Client: The target is a nitroreductase domain-containing protein from the Terrabacteria group.

Target sequence: MDVSQAINNRKSIRTYTGEPVTEAQLKAILKAANEAPVGMGKYDCYQLTVITEKELLKAIDANGAEFFGDPSLHPLYGAPTLILVSGKEEGNVPSANAAMIIHNMALEAVEQGVGQVDIYGAVAGLNQNGDLLARLHLPEGFKPYGGIAVGQTTETYSSREIPAERIAVSYLK

Starting minibinder: GEAAEAAERLLIFIFDLGDDLDDPDEQEKARRLARKFAARYGPEAGITEEHVRALYSDDFAEEVREFARALRRFLRRQ

Computed backbone of the complex, before any changes:
């Protein structure tokens, strides 16, 4: 599909079959992440961590539920793959770079016809849990800034009727 | 403090609602968490059961944004 269609069609998918994306689909998603803009070209300040290990996903999900204060929640929505974007810089710039990387992956997931949903709450919870963080084996000085859950879904992407003026536009001529 | 941490976590959950503000299941999760927050920390945060009750109106999207603004006002005082 063209880029405008992917942008229009993208919605958060919160229903997953449990079947992971294929190797080819995952490679396409990771390629999209690699092609995202990063401020001053500092790509070596970031790392992707692809998590498919079921026990680690279960632990991150449960930790996120505890972080929100409700053990019945499933902040990973049962998705079989979590891709974390970690970096070593603090402040708004690392979060902005992570958001661009994640959104590139989201649009590629739409192109691939697989489910995707941005993950920030479970990542916030993960950053509060040193034992769980250690299981990620991140390089020294790195922490996760955000993530995306992906997986096969019975939901489909199609053209969406989106209100034209959700974001106000001001012109200074 | 404990109330400020709880408020920050609730704001993160509300942020995660993203563009699914009309999803009944996500709305109910937000209402449950907001009620829990108000019961435990409401007096300290200036958030009441009336703020939670507003989330049950027909305009959840507007009321959850109002609730988030109240949380942010509390956090600025910290």
């Amino acid at each position: 599909m063209d880029v405008s269609q992917a942008i229009n069609n993208r919605k958060s998918i919160r229903t997953y079959t449990g079947e992971p994306v294929t190797e080819a689909q995952l490679k396409a998603i990771l390629k999209a992440a690699n092609e995202a803009p990063v401020g001053m070209g500092k790509y070596d300040c970031y790392q992707l961590t692809v998590i498919t290990e079921k026990e680690l996903l279960k632990a991150i999900d449960a930790n996120g539920a505890e972080f929100f204060g409700d053990p019945s929640l499933h902040p990973l929505y049962g998705a079989p793959t979590l891709i974390l974007v970690s970096g070593k810089e603090e402040g708004n710039v690392p979060s902005a770079n992570a958001a661009m990387i994640i959104h590139n992956m989201a649009l590629e997931a739409v192109e691939q016809g697989v489910g995707q949903v941005d993950i920030y709450g479970a990542v916030a919870g993960l950053n509060q849990n040193g034992d769980l963080l250690a299981r990620l084996h991140l390089p020294e000085g790195f922490k996760p800034y955000g993530g995306i859950a992906v997986g096969q879904t019975t939901e489909t992407y199609s053209s969406r009727e989106i209100p034209a003026e959700r974001i106000a536009v001001s012109y200074l001529k | 403090g404990e109330a400020a941490e709880a408020a920050e976590r609730l704001l993160i959950f509300i942020f995660d609602l993203g563009d699914d503000l009309d999803d009944p299941d996500e709305q109910e999760k937000a209402r449950r968490l907001a009620r829990k927050f108000a019961a435990r920390y409401g007096p300290e945060a200036g958030i009441t059961e009336e703020h939670v009750r507003a989330l049950y109106s027909d305009d959840f999207a507007e009321e959850v944004r109002e609730f988030a603004r109240a949380l942010r006002r509390f956090l600025r005082r910290q």

Consultant: The structures and binding effects discussed here, however plausible, are computed predictions rather than measurements.

Client: Does Arg9→Tyr with Asp19→Gln in the binder compromise recognition of the target?

Consultant: Yes, predicted recognition is severely compromised. In the starting design, Arg9 in helix 1 lies against the target's Phe67, and Asp19, in a loop, forms a salt bridge with the target's Arg10. The variant has no reliable modelled placement. A rigid ring may fit poorly at position 9, and neutral glutamine cannot keep a salt bridge, but either change could be responsible.

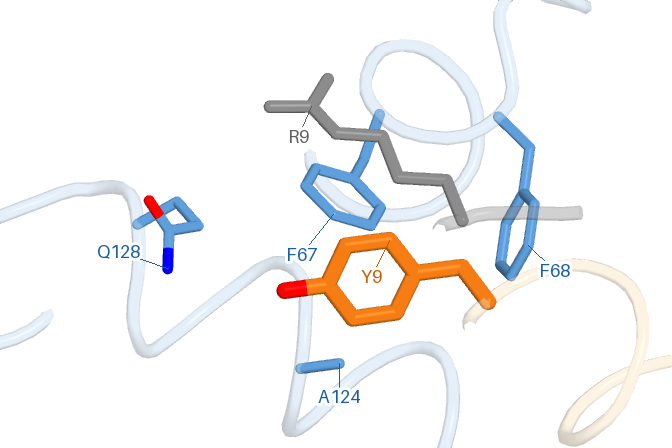
Arg9→Tyr near the target's Phe67, Phe68 and Gln128, with the old side chain gray, the new one orange and target residues blue. These views use one predicted model apiece and draw its polar contacts as dashes; the text follows the consensus of the predictions, so the two can differ.

Client: How does the Phe13→Ile variant fare compared with the starting design?

Consultant: It is predicted to fare far worse. The binder's Phe13, in helix 1, rests against the target's Phe68, and with isoleucine no convincing bound arrangement emerges. Both side chains are hydrophobic, so the reach or flat face of the ring probably matters.

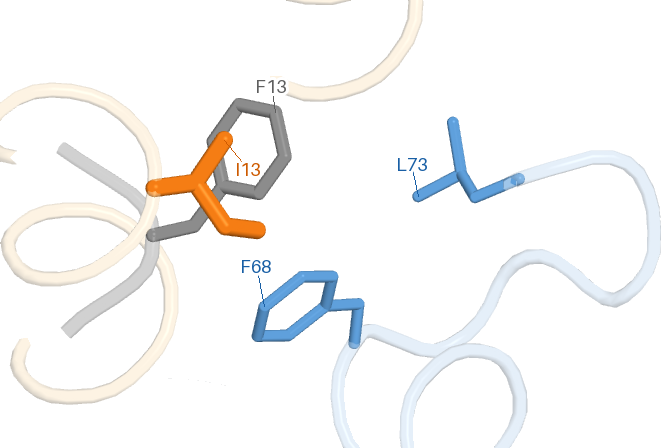
Phe13→Ile beside the target's Phe68 and Leu73.

Client: Is the variant with Phe15→Val and Leu33→Phe a stronger binder?

Consultant: No, it is expected to be much weaker. The binder's Phe15, in helix 1, contacts the target's Tyr120, while Leu33 in helix 2 only grazes the target's Phe68, Asp70 and Leu73. The variant cannot be placed with confidence. A larger ring at 33 might crowd the interface, though its effect cannot be separated from shrinking residue 15.

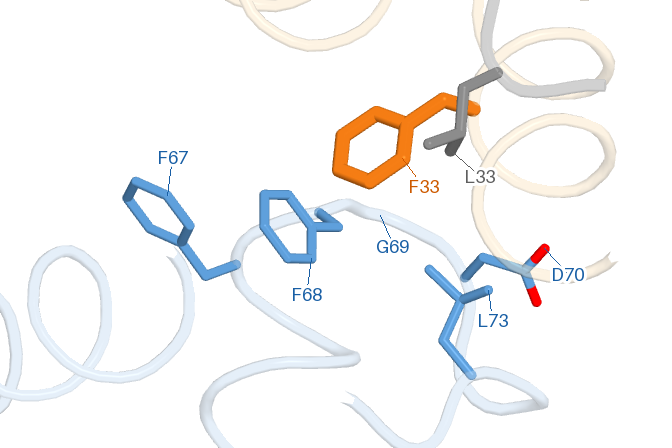
Leu33→Phe, overlaid on the earlier design's pose, near the target's Phe68, Asp70 and Leu73.

Client: Does Arg9→Asp with Arg32→Asn strengthen or weaken the complex?

Consultant: It greatly weakens the predicted complex. Originally the binder's Arg9 meets the target's Phe67, and Arg32 in helix 2 pairs with the target's negatively charged Asp70. The variant's contacts are uncertain, but aspartate is probably too short and polar to cover a ring, and asparagine has no positive charge to offer.

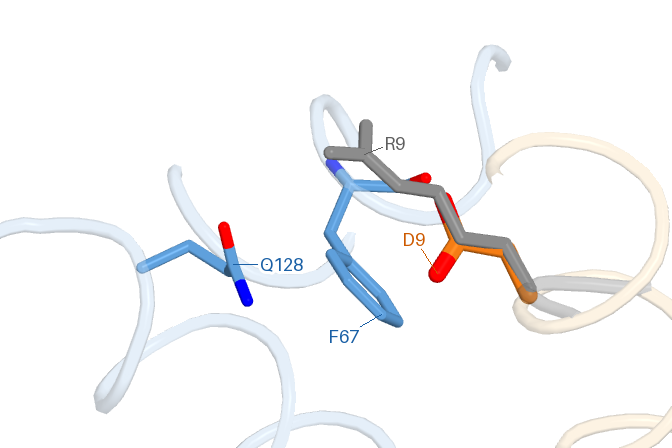
Arg9→Asp, superimposed on the earlier design's pose, with the target's Phe67 and Gln128.

Client: Would Arg9→Ala with Asp20→Gly be considered affinity-maturing?

Consultant: No, the pair erodes predicted affinity. The binder's loop residue Asp20 lies against the target's Arg14 and forms a salt bridge with it. Glycine removes that side chain, and alanine removes most of the one that meets the target's Phe67. Either loss could explain why the variant finds no dependable position.

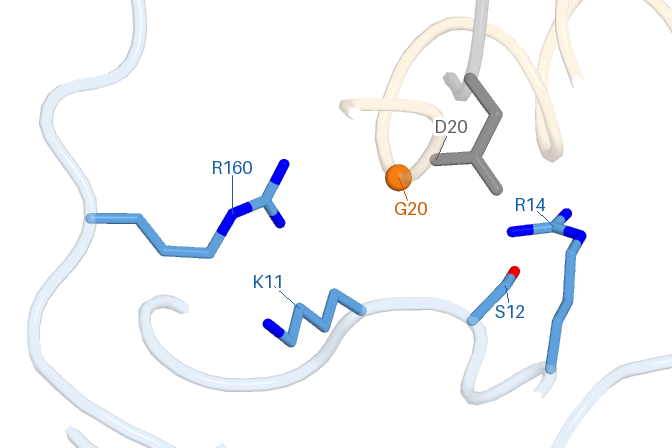
Asp20→Gly near the target's Lys11, Ser12, Arg14 and Arg160.

Client: Give me a verdict on Arg9→Trp alone: tighter, looser or the same binding?

Consultant: Far looser, by prediction. The binder's arginine lies along the target's Phe67, whereas tryptophan yields no trustworthy arrangement. A neighboring aromatic ring does not guarantee room for another, and this spot may need a slender, flexible side chain or a charged tip.

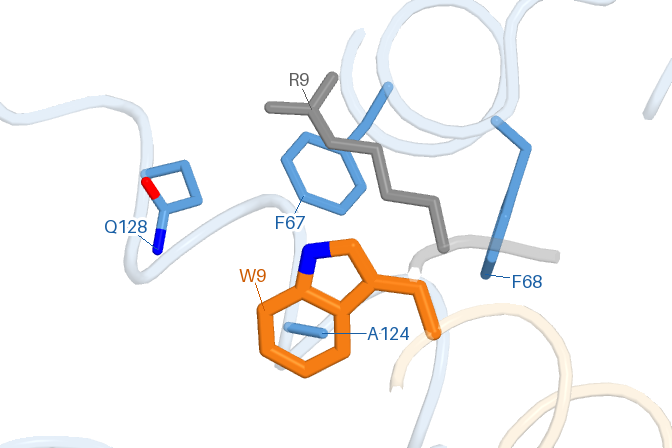
Arg9→Trp with the target's Phe67, Phe68, Ala124 and Gln128.

Client: Does Asp16→Ile with Arg32→His compromise recognition?

Consultant: Yes, modelled recognition suffers badly. The binder's Asp16, in helix 1, hydrogen-bonds through its backbone to the target's Arg14 and also bonds to the backbone of the target's Gly121. Isoleucine's side chain cannot accept a hydrogen bond, and histidine, shorter and mostly neutral, is probably a poor partner for the target's Asp70. With the variant's placement unresolved, both remain suspects.

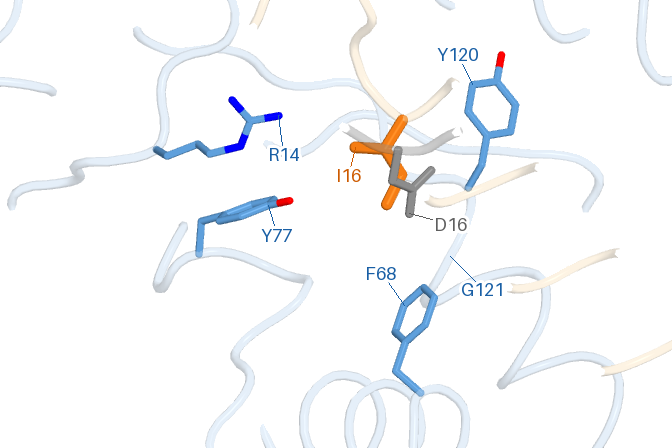
Asp16→Ile among the target's Arg14, Tyr77, Tyr120 and Gly121.

Client: How does Arg9→Leu with Glu26→Lys fare?

Consultant: Much worse in the predictions, so the starting sequence is still the working design. Arg9 normally covers the target's Phe67, and Glu26 in helix 2 lies against the target's Arg14. No clear binding mode survives the changes. Lysine may be repelled by that arginine, and leucine may lack the reach needed at position 9.

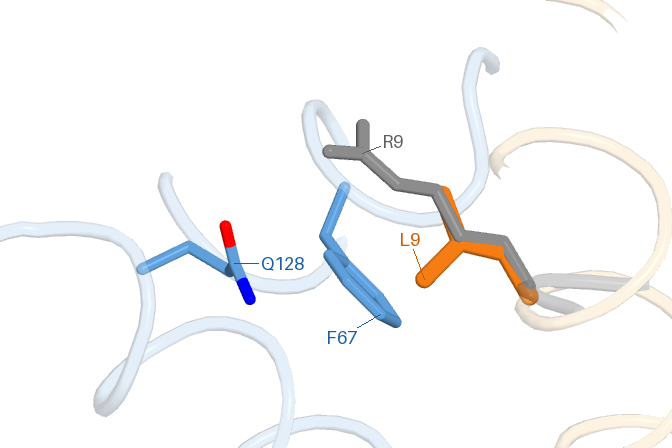
Arg9→Leu, laid over the earlier design's pose, beside the target's Phe67 and Gln128.

Client: Is the His51→Ala variant a stronger binder?

Consultant: Yes, it is predicted to be much stronger, and it becomes the working design. Position 51, in helix 3, has no lasting contact with the target as either residue. Elsewhere, though, the binder's Ile12 gains contact with the target's Tyr120, and the binder's Phe13 with the target's Leu73. Alanine is small and favors helices, so it may steady the fold or let helix 1 settle differently, but that is an inference.

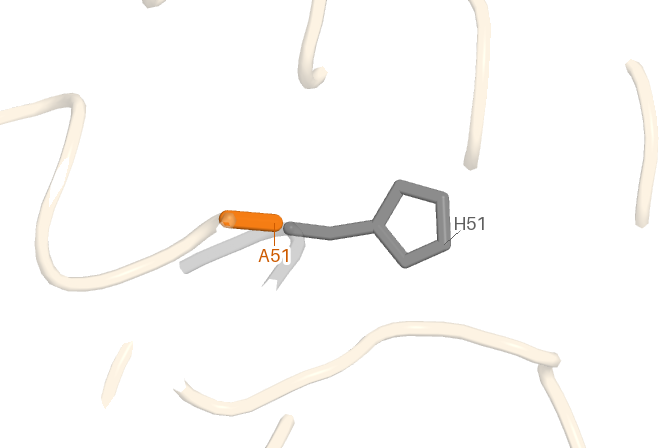
His51→Ala, with no target residue close enough to be drawn.

Client: Does adding Val64→Ile strengthen or weaken the complex?

Consultant: Neither, as computed, so the working design keeps valine. Both residues, in helix 4, lack steady contact with the target, and the fold presumably tolerates the extra carbon.

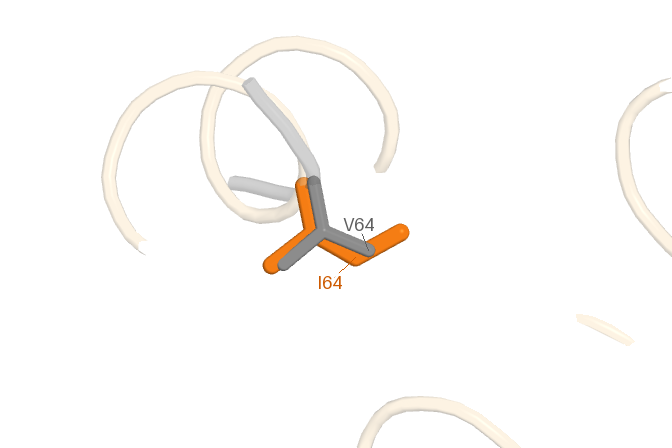
Val64→Ile, too far from the target for any of its residues to appear.

Client: Would Glu26→Ile count as an affinity-maturing change?

Consultant: No, expected affinity falls. Isoleucine still lies against the target's Arg14, as glutamate does, so the contacts alone don't explain it. A negative charge near that arginine may help even without a defined salt bridge, which would also fit the earlier lysine variant.

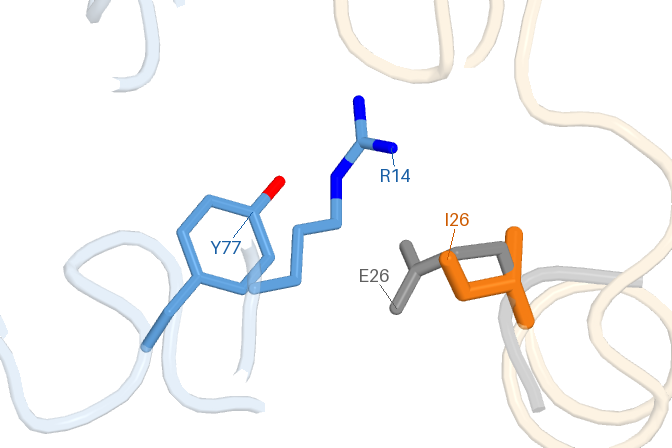
Glu26→Ile next to the target's Arg14 and Tyr77.

Client: What is the verdict on Ala39→Arg with Ile47→Val: tighter, looser or the same?

Consultant: Looser, according to the prediction. Neither position 39 in helix 2 nor position 47 in a loop steadily touches the target, before or after. Yet the binder's Ile12 loses its contact with the target's Tyr120, which suggests that one or both changes shift how the helices sit.

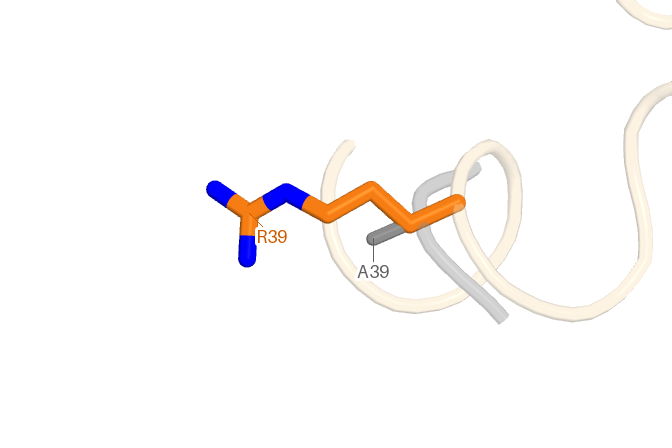
Ala39→Arg, with no target residue near enough to show.

Client: Does Ile12→Leu with Phe15→Gly compromise recognition?

Consultant: No, predicted recognition improves, and both changes join Ala51 in the working design. In helix 1, Ile12 contacts the target's Phe67, Phe68 and Tyr120, while leucine keeps only Phe67. Glycine also gives up the contact that Phe15 makes with the target's Tyr120. These losses don't explain the gain, and neither change can be credited alone, but a ring at 15 is evidently dispensable in this setting.

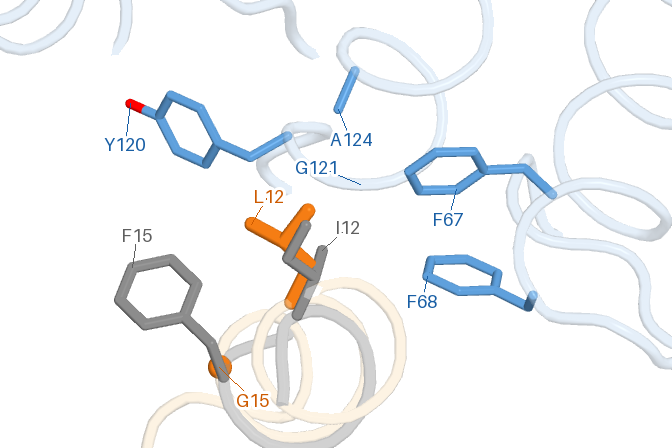
Ile12→Leu and Phe15→Gly with the target's Phe67, Phe68 and Tyr120.

Client: How does Glu26→Trp with Leu33→Glu fare compared with this working design?

Consultant: It is expected to fare far worse. The binder's Glu26 rests on the target's Arg14, and the binder's Leu33 now sits against the target's Leu73. The variant has no well-defined bound position. A charge beside that hydrophobic leucine could be costly, as could trading the acid at 26 for a bulky ring.

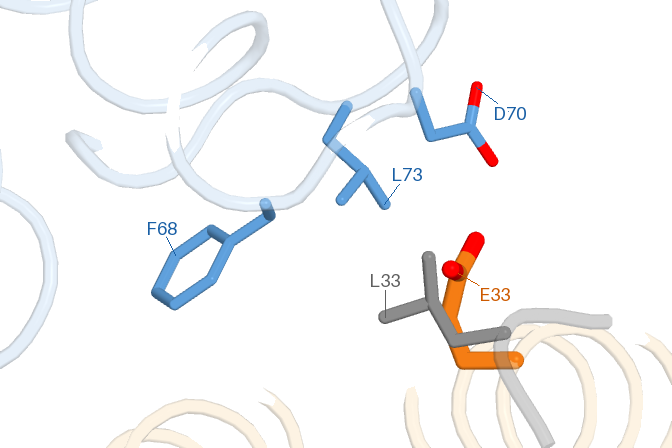
Leu33→Glu near the target's Phe68, Asp70 and Leu73.

Client: Is the variant with Asp19→Tyr and Glu26→Tyr a stronger binder?

Consultant: No, it is modelled as a far weaker one. In the working design, Asp19 now forms salt bridges with the target's Arg160 and Arg166, and Glu26 still meets the target's Arg14. Where the variant would sit is unclear. Large neutral rings probably suit this arginine-rich surface less well than acids do.

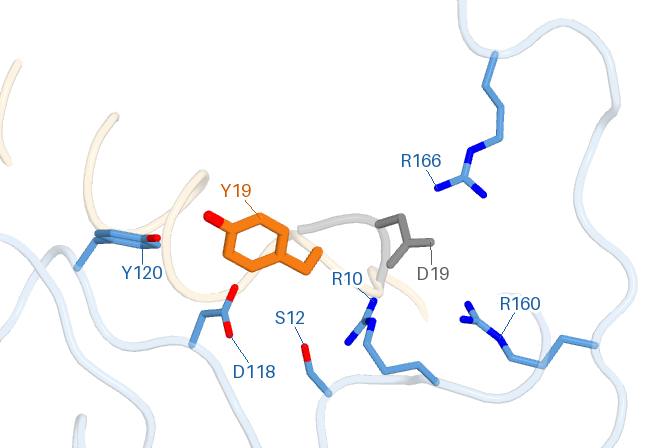
Asp19→Tyr among the target's Arg10, Ser12, Arg160 and Arg166.

Client: Does Phe13→Ile with Asp16→Gln strengthen or weaken the complex?

Consultant: It sharply weakens the computed complex. Phe13 ordinarily nestles against the target's Phe68 and Leu73, and Asp16 hydrogen-bonds to the target's Arg14 and Gly121. No contacts can be trusted for the variant. Phe13→Ile is very damaging by itself in the starting design, so this says little about glutamine at 16.

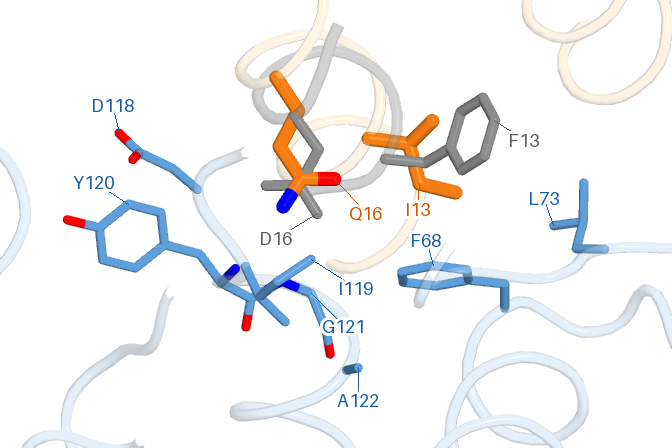
Asp16→Gln and Phe13→Ile with the target's Phe68, Leu73, Tyr120 and Gly121.

Client: Would Phe13→Trp be considered affinity-maturing?

Consultant: No, it lowers predicted affinity. Tryptophan keeps phenylalanine's contacts with the target's Phe68 and Leu73, so no lost partner accounts for the drop. Taken with the isoleucine result, this suggests a site that prefers an aromatic ring of phenylalanine's size.

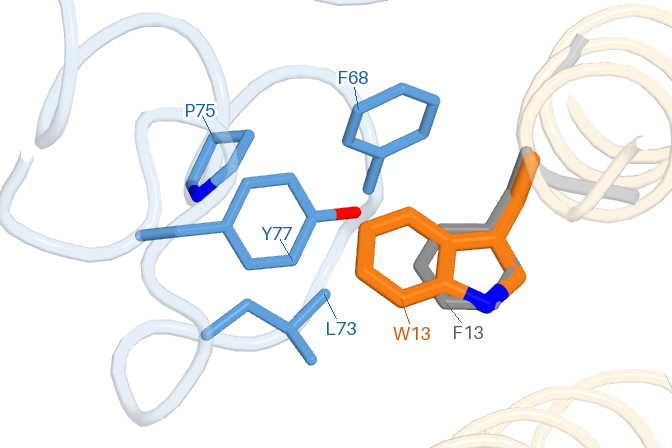
Phe13→Trp beside the target's Phe68, Leu73, Pro75 and Tyr77.

Client: And your verdict on Asp20→Ser with Pro43→Glu: tighter, looser or the same?

Consultant: Looser, as modelled, so neither is kept. The binder's Asp20 hydrogen-bonds to the backbone and side chain of the target's Ser12 and forms a salt bridge with its Arg14. Serine manages only a hydrogen bond to that arginine. The binder's Asp19 picks up a bond to the target's Ser12 but loses its bridge to Arg166. Position 43, in helix 2, has no steady target contact either way, so lost charge pairing is the likelier cause, though replacing proline could affect the fold.

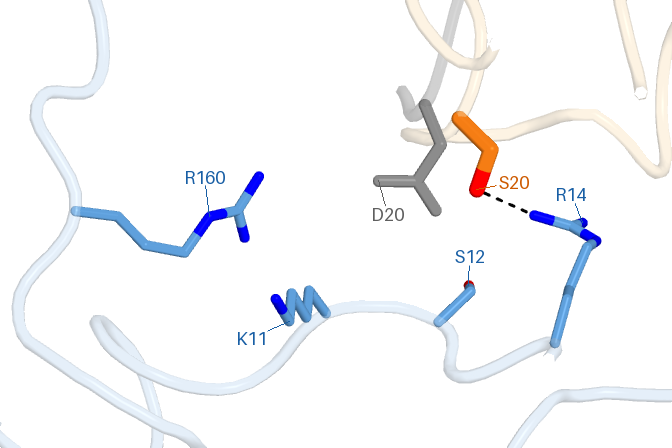
Asp20→Ser near the target's Lys11, Ser12, Arg14 and Arg160.

Client: Which design is best overall?

Consultant: The one carrying Ile12→Leu, Phe15→Gly and His51→Ala. It is predicted to bind far better than the starting design, and its interface is modelled with confidence.

Final sequence: GEAAEAAERLLLFIGDLGDDLDDPDEQEKARRLARKFAARYGPEAGITEEAVRALYSDDFAEEVREFARALRRFLRRQ

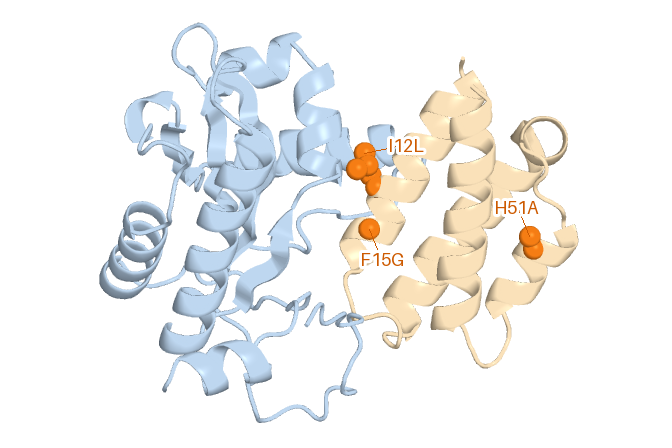
The whole final complex, with the target pale blue, the binder pale orange and the side chains that differ from the start as orange spheres.

Client: So what does this target want from a binder?

Consultant: The predictions favor a fitted hydrophobic center bordered by complementary charges. In the center, the binder's Arg9 and Leu12 cover the target's Phe67, with the arginine also hydrogen-bonding to that residue's backbone and to the target's Gln128. Phenylalanine at 13 meets the target's Phe68 and Leu73, and the binder's Lys29 and Leu33 also lean on that leucine.

Acids are favored opposite the target's arginines: the binder's Asp19 faces Arg160 and Arg166, while its Asp20 and Glu26 face Arg14. The binder's Asp16 adds hydrogen bonds to the target's Arg14 and Gly121, and Asp20 to the target's Ser12. On helix 2, the binder's basic Arg32 and Lys36 pair with the target's Asp70 and bond to its Ser72 and Gly69, respectively. Away from the interface, alanine is favored over histidine at 51.

The predictions argue most directly against tryptophan at 9, isoleucine or tryptophan at 13, and isoleucine at 26. They also discourage removing the charges at 16, 19, 20 and 32 or replacing leucine at 33, though that evidence comes only from paired changes.